Client: My target is a bacterial methylated-DNA--protein-cysteine methyltransferase, a DNA repair protein. Its sequence is MVHAVMDSPIGSITLVGADGELSGLYMERQRYAPESYGERDDGAFPDAVEQLTEYFAGTRTEFDLRLAPKGTPFQQQVWAALREVRYGETTTYGELAATIGRPTASRAVGHANGHNPISIVVPCHRVIGTTGSLTGYGGGLPRKRFLLALEAGTPALL

My starting design is a 92-residue minibinder: SNNMTKLDKKLLKQKKIVEDTADEVFDKLDEVKKRKGLGEHEPVNPEIDKLIDEMIELRVNFQALDVDNYDQEGFEAFLAKAKEVLKALAAQ

Predicted structure:
């Protein structure tokens, strides 16, 4: 496992993975982040750096990256469904639970959403409350607000 | 061929017990987080977090069963794990 660090409008982003597959994307002081990221190699994820740069510039709305997130079978199901939430759109834990065929499991879905190891690319920031509240975000609510505003075409100041 | 079999009724009842027990665990988790000043998506600790993940997998596996692959041990394993989680949360 190696990691790369890139600058972004939301601070430093740490990319984690091996063999050209991305297994982690972490913001500074992100909840559920691992204690260490392995050896540093800032050249390890050139496609991810390029696509994230384009995303933050507002010119990319979809990612084309090889992902290898680690998690339980249920977590993998939730994260796969999250990837289907389109740029500029939002969903709720209840809607996501229904999408995966488990409409009574919204609280388990919320737990899995918070454990998302690949922020932004697996768009857990697009999950909001039924009243439009931001709920929670592993990278903090200011960053969640920034990402949502960027995708709505109205970038917020941090 | 007639109405629901005894096993169909047992499975349906056990699936409801699994759902209600999982809700109880999440209610307790929310209470612990509130008392400790933890936000949504902040873990109580890694060990409890792992137990919750294990409980979720047992829940998902049991909810997928029908009478043709009924698994009483899966029901008992879920209840035991949920009890383990509740005990760990009560110690917090």
């Amino acid at each position: 496992m190696v990691h790369a660090v890139m600058d972004s409008p939301i601070g430093s982003i740490t990319l984690v993975g091996a063999d050209g597959e991305l297994s982690g994307l972490y913001m500074e002081r992100q909840r559920y982040a691992p204690e260490s990221y392995g050896e540093r190699d800032d050249g390890a994820f050139p496609d991810a750096v390029e696509q994230l740069t384009e995303y933050f510039a507002g010119t990319r709305t979809e990612f084309d990256l090889r992902l290898a997130p680690k998690g339980t079978p249920f977590q993998q199901q939730v994260w796969a469904a999250l990837r289907e939430v389109r740029y500029g759109e939002t969903t709720t834990y209840g809607e996501l639970a229904a999408t995966i065929g488990r409409p009574t499991a919204s609280r388990a879905v919320g737990h899995a959403n918070g454990h998302n190891p690949i922020s932004i690319v697996v768009p857990c920031h697009r999950v909001i409350g039924t009243t439009g509240s931001l709920t929670g975000y592993g990278g903090g609510l200011p960053r969640k607000r920034f990402l949502l505003a960027l995708e709505a075409g109205t970038p917020a100041l941090l | 061929s007639n109405n629901m079999t005894k096993l169909d009724k047992k499975l349906l009842k056990q699936k409801k017990i699994v759902e209600d027990t999982a809700d109880e665990v999440f209610d307790k988790l929310d209470e612990v987080k509130k008392r400790k000043g933890l936000g949504e998506h902040e873990p109580v600790n890694p060990e409890i977090d792992k137990l919750i993940d294990e409980m979720i997998e047992l829940r998902v596996n049991f909810q997928a069963l029908d009478v043709d692959n009924y698994d009483q041990e899966g029901f008992e394993a879920f209840l035991a794990k949920a009890k383990e989680v509740l005990k760990a949360l009560a110690a917090q």

What is the site like?

Consultant: On the target it spans helical residues, including Phe74, Tyr93, Arg107, His111 and His115, and loop residues such as Arg31, Tyr32, Thr72 and Thr104. The binder meets it with its first two helices and the loop between them. All structures and outcomes here are computed, with verdicts resting on a predicted interface score, not measured affinity.

Client: What happens with D23W and V60W?

Consultant: Binder Asp23, in helix 1, only grazes target Arg107, while Val60, in helix 2, rests against target Phe74 and Arg102. The variant is far inferior to the start by the score and has no reliable pose. Tryptophan may be too bulky for the space valine fills, though either change could be responsible.

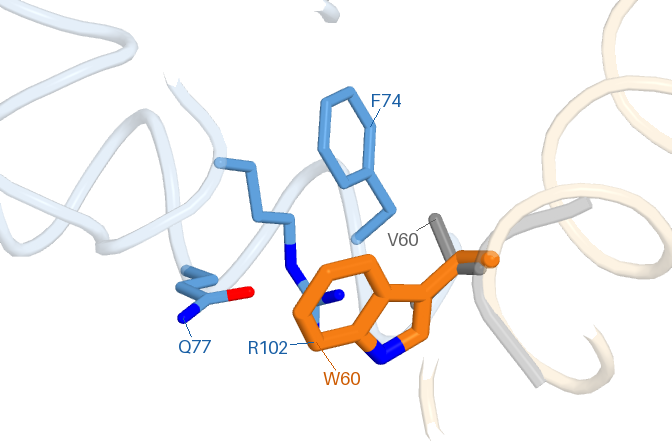
V60W beside target Phe74, Gln77 and Arg102, with the old side chain gray, the new one orange and the target's residues blue. Throughout, dashed lines are the polar contacts of just the one model drawn; the discussion ignores those that don't recur across predictions.

Client: How about D27Y with D49T?

Consultant: Asp27 in binder helix 1 forms a salt bridge with target Arg107, and Asp49 in helix 2 hydrogen-bonds to target His115. By the score this pair is far inferior, and the binder cannot be placed with confidence. Losing two carboxylates with polar partners is a plausible cause.

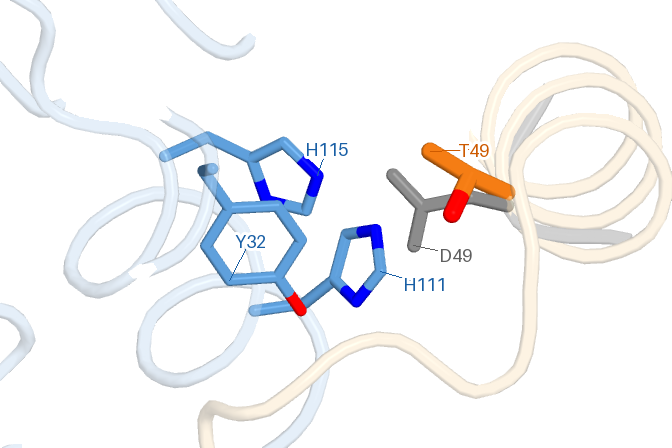
D49T with target Tyr32, His111 and His115.

Client: And D49Q with V60F?

Consultant: These replace the binder's contact with target His115 and its packing against target Phe74 and Arg102. The result is far inferior, with no dependable pose. Both aromatic replacements for binder Val60 accompany large losses, which suggests crowding, but neither comes alone.

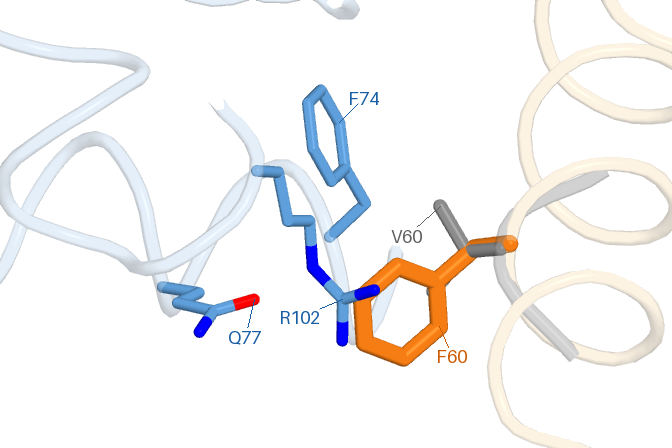
V60F with target Phe74, Gln77 and Arg102.

Client: What do H41N and I56N do?

Consultant: His41, in the binder's loop, hydrogen-bonds to target Tyr93 and lies against Gly114, Gly136 and Tyr137. Binder Ile56, in helix 2, sits against target Phe74, Ala108 and His111. The score rates the variant far inferior, and its placement is uncertain. Small, polar asparagine probably cannot supply the packing of a ring or a branched hydrocarbon.

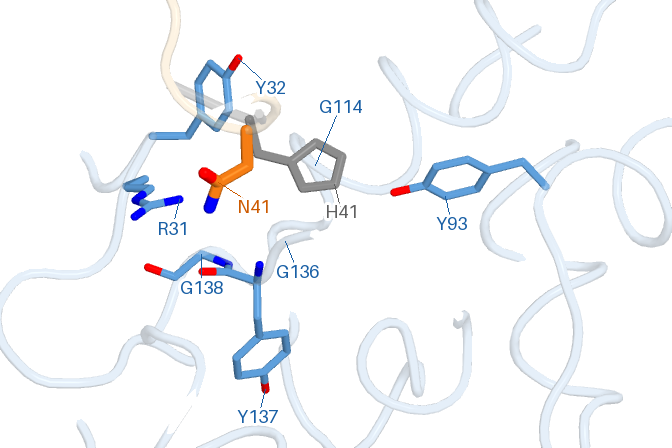
H41N among target residues including Tyr93, Gly114, Gly136 and Tyr137.

Client: What about D30Y and E57K?

Consultant: Binder Asp30, in helix 1, pairs with target Arg107. Binder Glu57, in helix 2, lies along target Thr72, Pro73 and Phe74, hydrogen-bonding to Thr72 and the Phe74 backbone. This variant is far inferior and yields no trustworthy complex. Tyrosine lacks the charge for a salt bridge, and lysine cannot accept hydrogen bonds as glutamate does, so both may contribute.

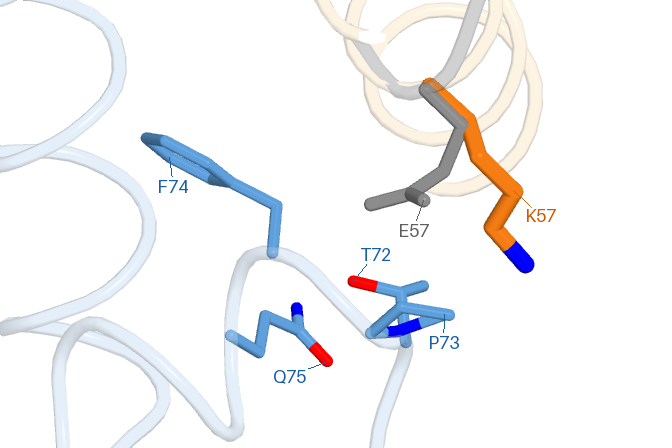
E57K with target Thr72, Pro73, Phe74 and Gln75.

Client: And E19S with D49I?

Consultant: Glu19 in binder helix 1 hydrogen-bonds to target Thr104, as binder Asp49 does to target His115. The pair is far inferior by the score, with no settled pose. Serine may be too short to reach, and isoleucine's side chain cannot hydrogen-bond.

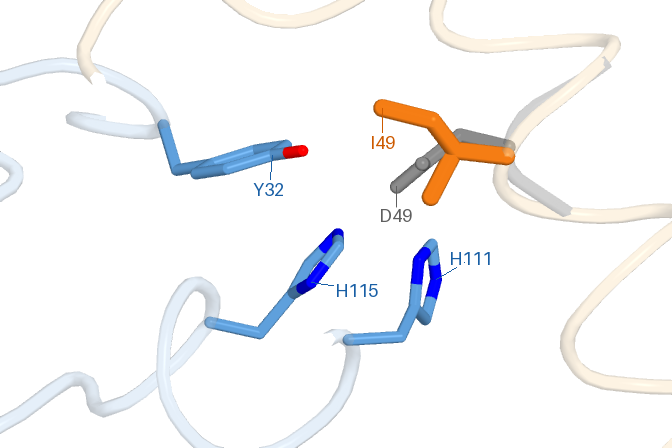
D49I with target Tyr32, His111 and His115.

Client: How do G39D and I52V fare?

Consultant: Gly39 in the binder's loop has no lasting contact, and Ile52 in helix 2 leans on target His111. The variant is superior by the score and becomes the current lead. Binder Asp39 gains a salt bridge to target Arg31, while the smaller Val52 keeps the packing on target His111. The new charge pair is an appealing explanation, but its effect is not isolated.

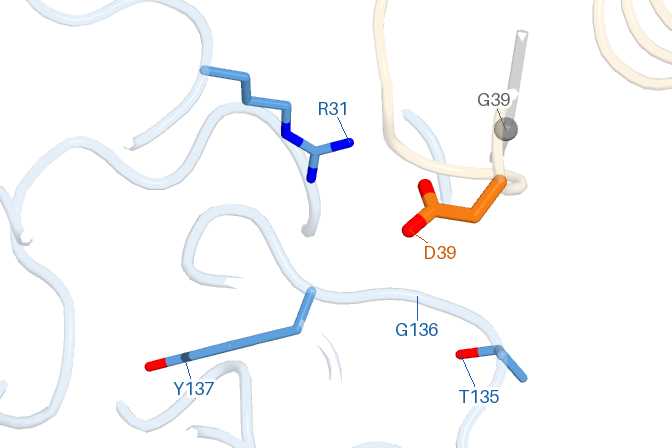
G39D with target Arg31, Thr135, Gly136 and Tyr137.

Client: On that lead, what about E19F and D49E?

Consultant: Binder Glu19 and Asp49 still hydrogen-bond to target Thr104 and His115, respectively. This variant is inferior to the current lead. Binder Phe19 lies against target Thr104, and Glu49 bonds to target His111 and His115. Elsewhere, binder Asp23 gains a salt bridge to target Arg107, while binder Phe26 loses its backbone hydrogen bond to that arginine. The lost bonds may outweigh the new ones.

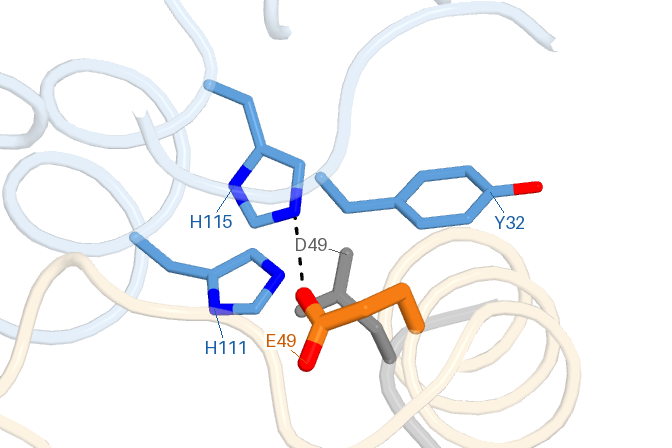
D49E with target Tyr32, His111 and His115.

Client: What comes of E19H, D23E and D53N together?

Consultant: Binder Glu19 bonds to target Thr104, Asp23 grazes target Arg107, and Asp53, in helix 2, hydrogen-bonds to target Gln75 and His111. By the score the variant is superior, so all three changes join the current lead. Binder Glu23 forms a salt bridge with target Arg107, His19 only brushes target Thr104, and Asn53 keeps just the bond to target His111. Glutamate's extra reach may help, although the credit cannot be divided.

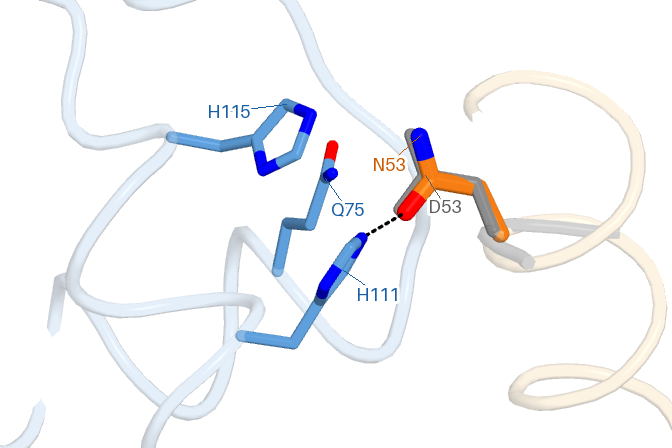
D53N with target Gln75, His111 and His115.

Client: And P43A with R59E?

Consultant: Pro43 in the binder's loop rests on target Tyr32. Binder Arg59, in helix 2, bonds to the backbone of target Thr104 and touches Ala105. The score is about level, so the current lead stays. Binder Ala43 keeps the packing and adds a backbone hydrogen bond to target Tyr32, while Glu59 merely skims target Ala108. A gain may offset a loss, or neither change may matter much.

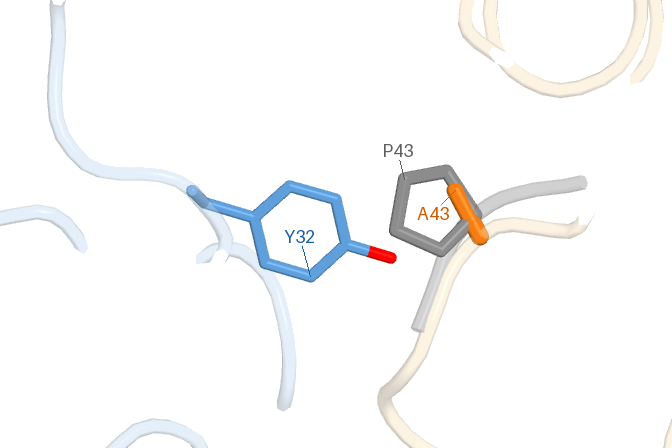
P43A with target Tyr32.

Client: What about E23Q and D39G?

Consultant: Binder Glu23 and Asp39 form salt bridges with target Arg107 and Arg31, respectively. The variant proves far inferior, with no reliable pose. Glutamine is close to glutamate in size but neutral, and glycine has no side chain, so lost charge pairing at one or both sites is the likely cause.

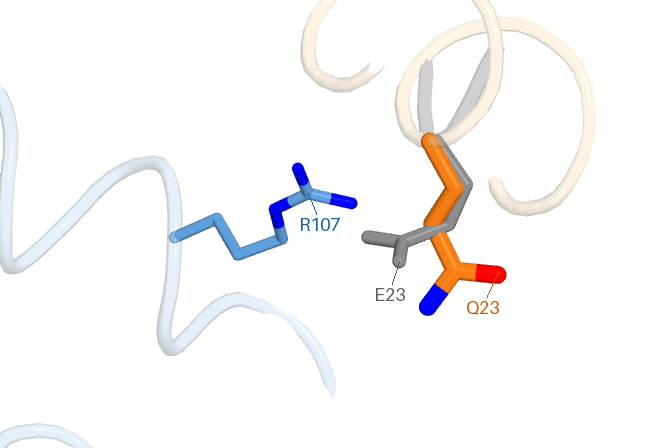
E23Q with target Arg107.

Client: How about F26W, E40Q and E57M?

Consultant: Phe26 in binder helix 1 sits against target Arg107 and Ala108, with a backbone hydrogen bond to the arginine. Binder Glu40, in the loop, bonds to target Tyr93 and touches Thr135, and binder Glu57 bonds to target Thr72 and the Phe74 backbone. The score puts this variant far inferior, and no convincing complex emerges. A larger ring, a lost charge and methionine's poor hydrogen bonding are all possible causes.

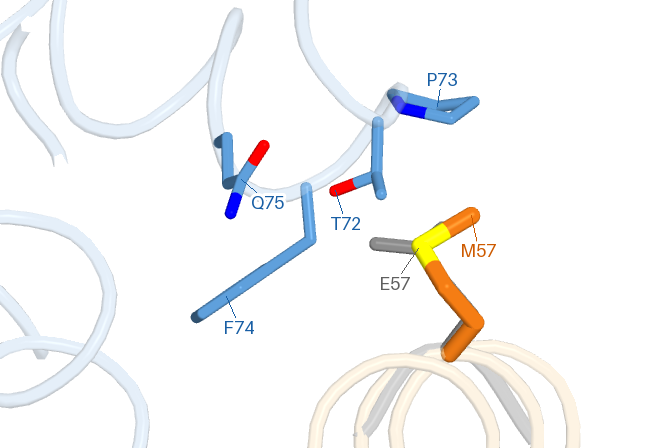
E57M with target Thr72, Pro73, Phe74 and Gln75.

Client: And H19Y with F26M?

Consultant: Binder His19 brushes target Thr104, and Phe26 lies against target Arg107 and Ala108. The pair is inferior by the score. Binder Tyr19 rests on target Thr104, while Met26 retains the backbone bond to target Arg107 but loses the packing. A flat ring may suit that surface better than a flexible chain, though tyrosine could share the blame.

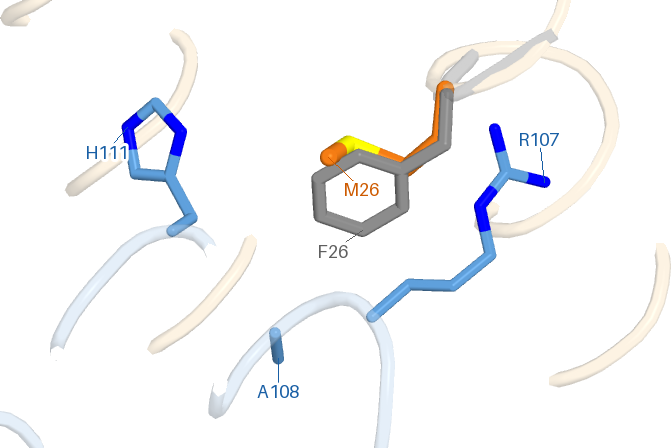
F26M with target Arg107, Ala108 and His111.

Client: What do E40R and V52L give?

Consultant: Binder Glu40 contacts target Tyr93 and Thr135, and Val52 leans on target His111. This variant is far inferior to the current lead and cannot be placed reliably. Arginine brings positive charge into an acidic loop facing target Arg31, which may repel it, and leucine's different branching may fit poorly.

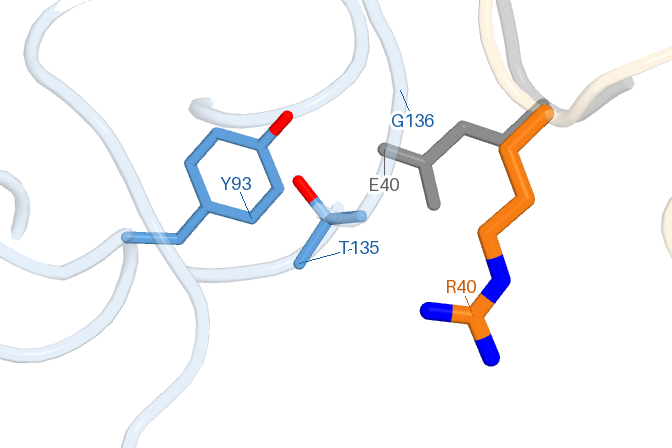
E40R with target Tyr93, Thr135 and Gly136.

Client: What about R59Q and L86K?

Consultant: Binder Arg59 bonds to the backbone of target Thr104 and touches Ala105, whereas Leu86, in binder helix 3, has no steady partner on the target. The variant is superior by the score, and both changes enter the current lead. Binder Gln59 only grazes target Ala105 and Ala108, and Lys86 makes no lasting contact. The contacts do not explain this gain.

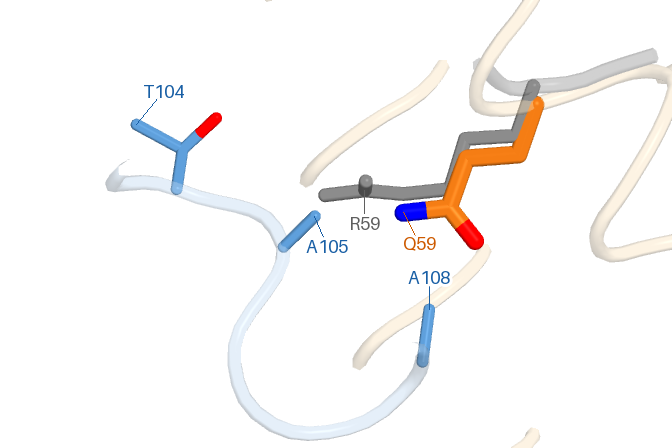
R59Q with target Thr104, Ala105 and Ala108.

Client: And N2K, K13R and Q63L?

Consultant: Binder Asn2, in the opening loop, and Lys13, in helix 1, make no steady target contact. Binder Gln63, in helix 2, skims target Thr104 and Ala105. The score is essentially unchanged, so the current lead stands. Binder Leu63 just brushes target Thr104 and the other two remain uninvolved, so these positions are probably peripheral.

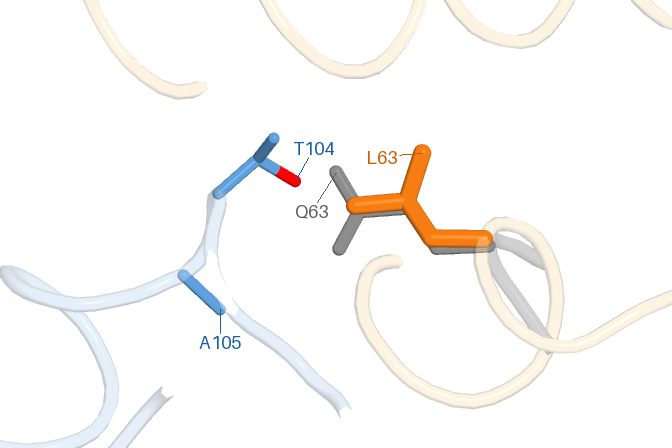
Q63L with target Thr104 and Ala105.

Client: Which design is best overall?

Consultant: The one carrying E19H, D23E, G39D, I52V, D53N, R59Q and L86K. It is far superior to the start by the score, and its predicted interface is confident. Its sequence is SNNMTKLDKKLLKQKKIVHDTAEEVFDKLDEVKKRKGLDEHEPVNPEIDKLVNEMIELQVNFQALDVDNYDQEGFEAFLAKAKEVKKALAAQ

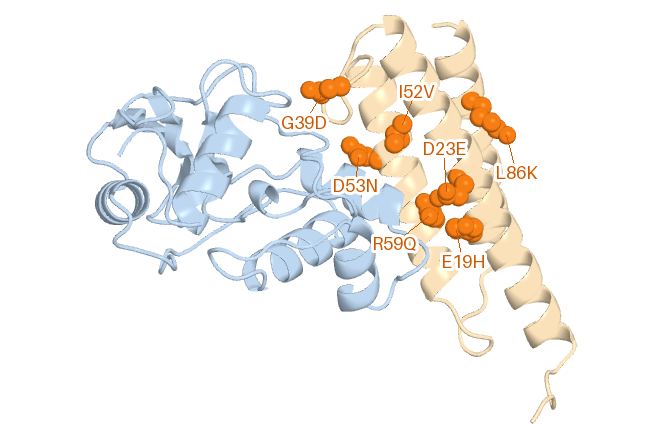
The whole final complex, with the target pale blue, the binder pale orange and side chains that differ from the start as orange spheres.

Client: So what does this target want from a binder?

Consultant: The predictions favor acidic side chains facing its arginines: binder Glu23, Asp27 and Asp30 around target Arg107, and binder Asp39 and Glu42 at target Arg31. They also favor closely fitted nonpolar packing, with binder Phe26 against target Arg107 and Ala108, and binder Val52, Ile56 and Val60 across target His111 and Phe74.

Hydrogen bonds complete the modelled interface. Binder Glu40 and His41 engage target Tyr93, binder Asp49 and Asn53 meet the target's histidines, and binder Glu57 holds target Thr72 and the Phe74 backbone. In the final model, binder His19 also bonds to the backbone of target Thr104.

The predictions disfavor removing or reversing the binder's charges at positions 23, 27, 30, 39, 40 and 57, replacing Phe26, His41, Asp49 or Ile56, and putting an aromatic ring at position 60. Every variant combines changes, so each preference is an inference from a group of them.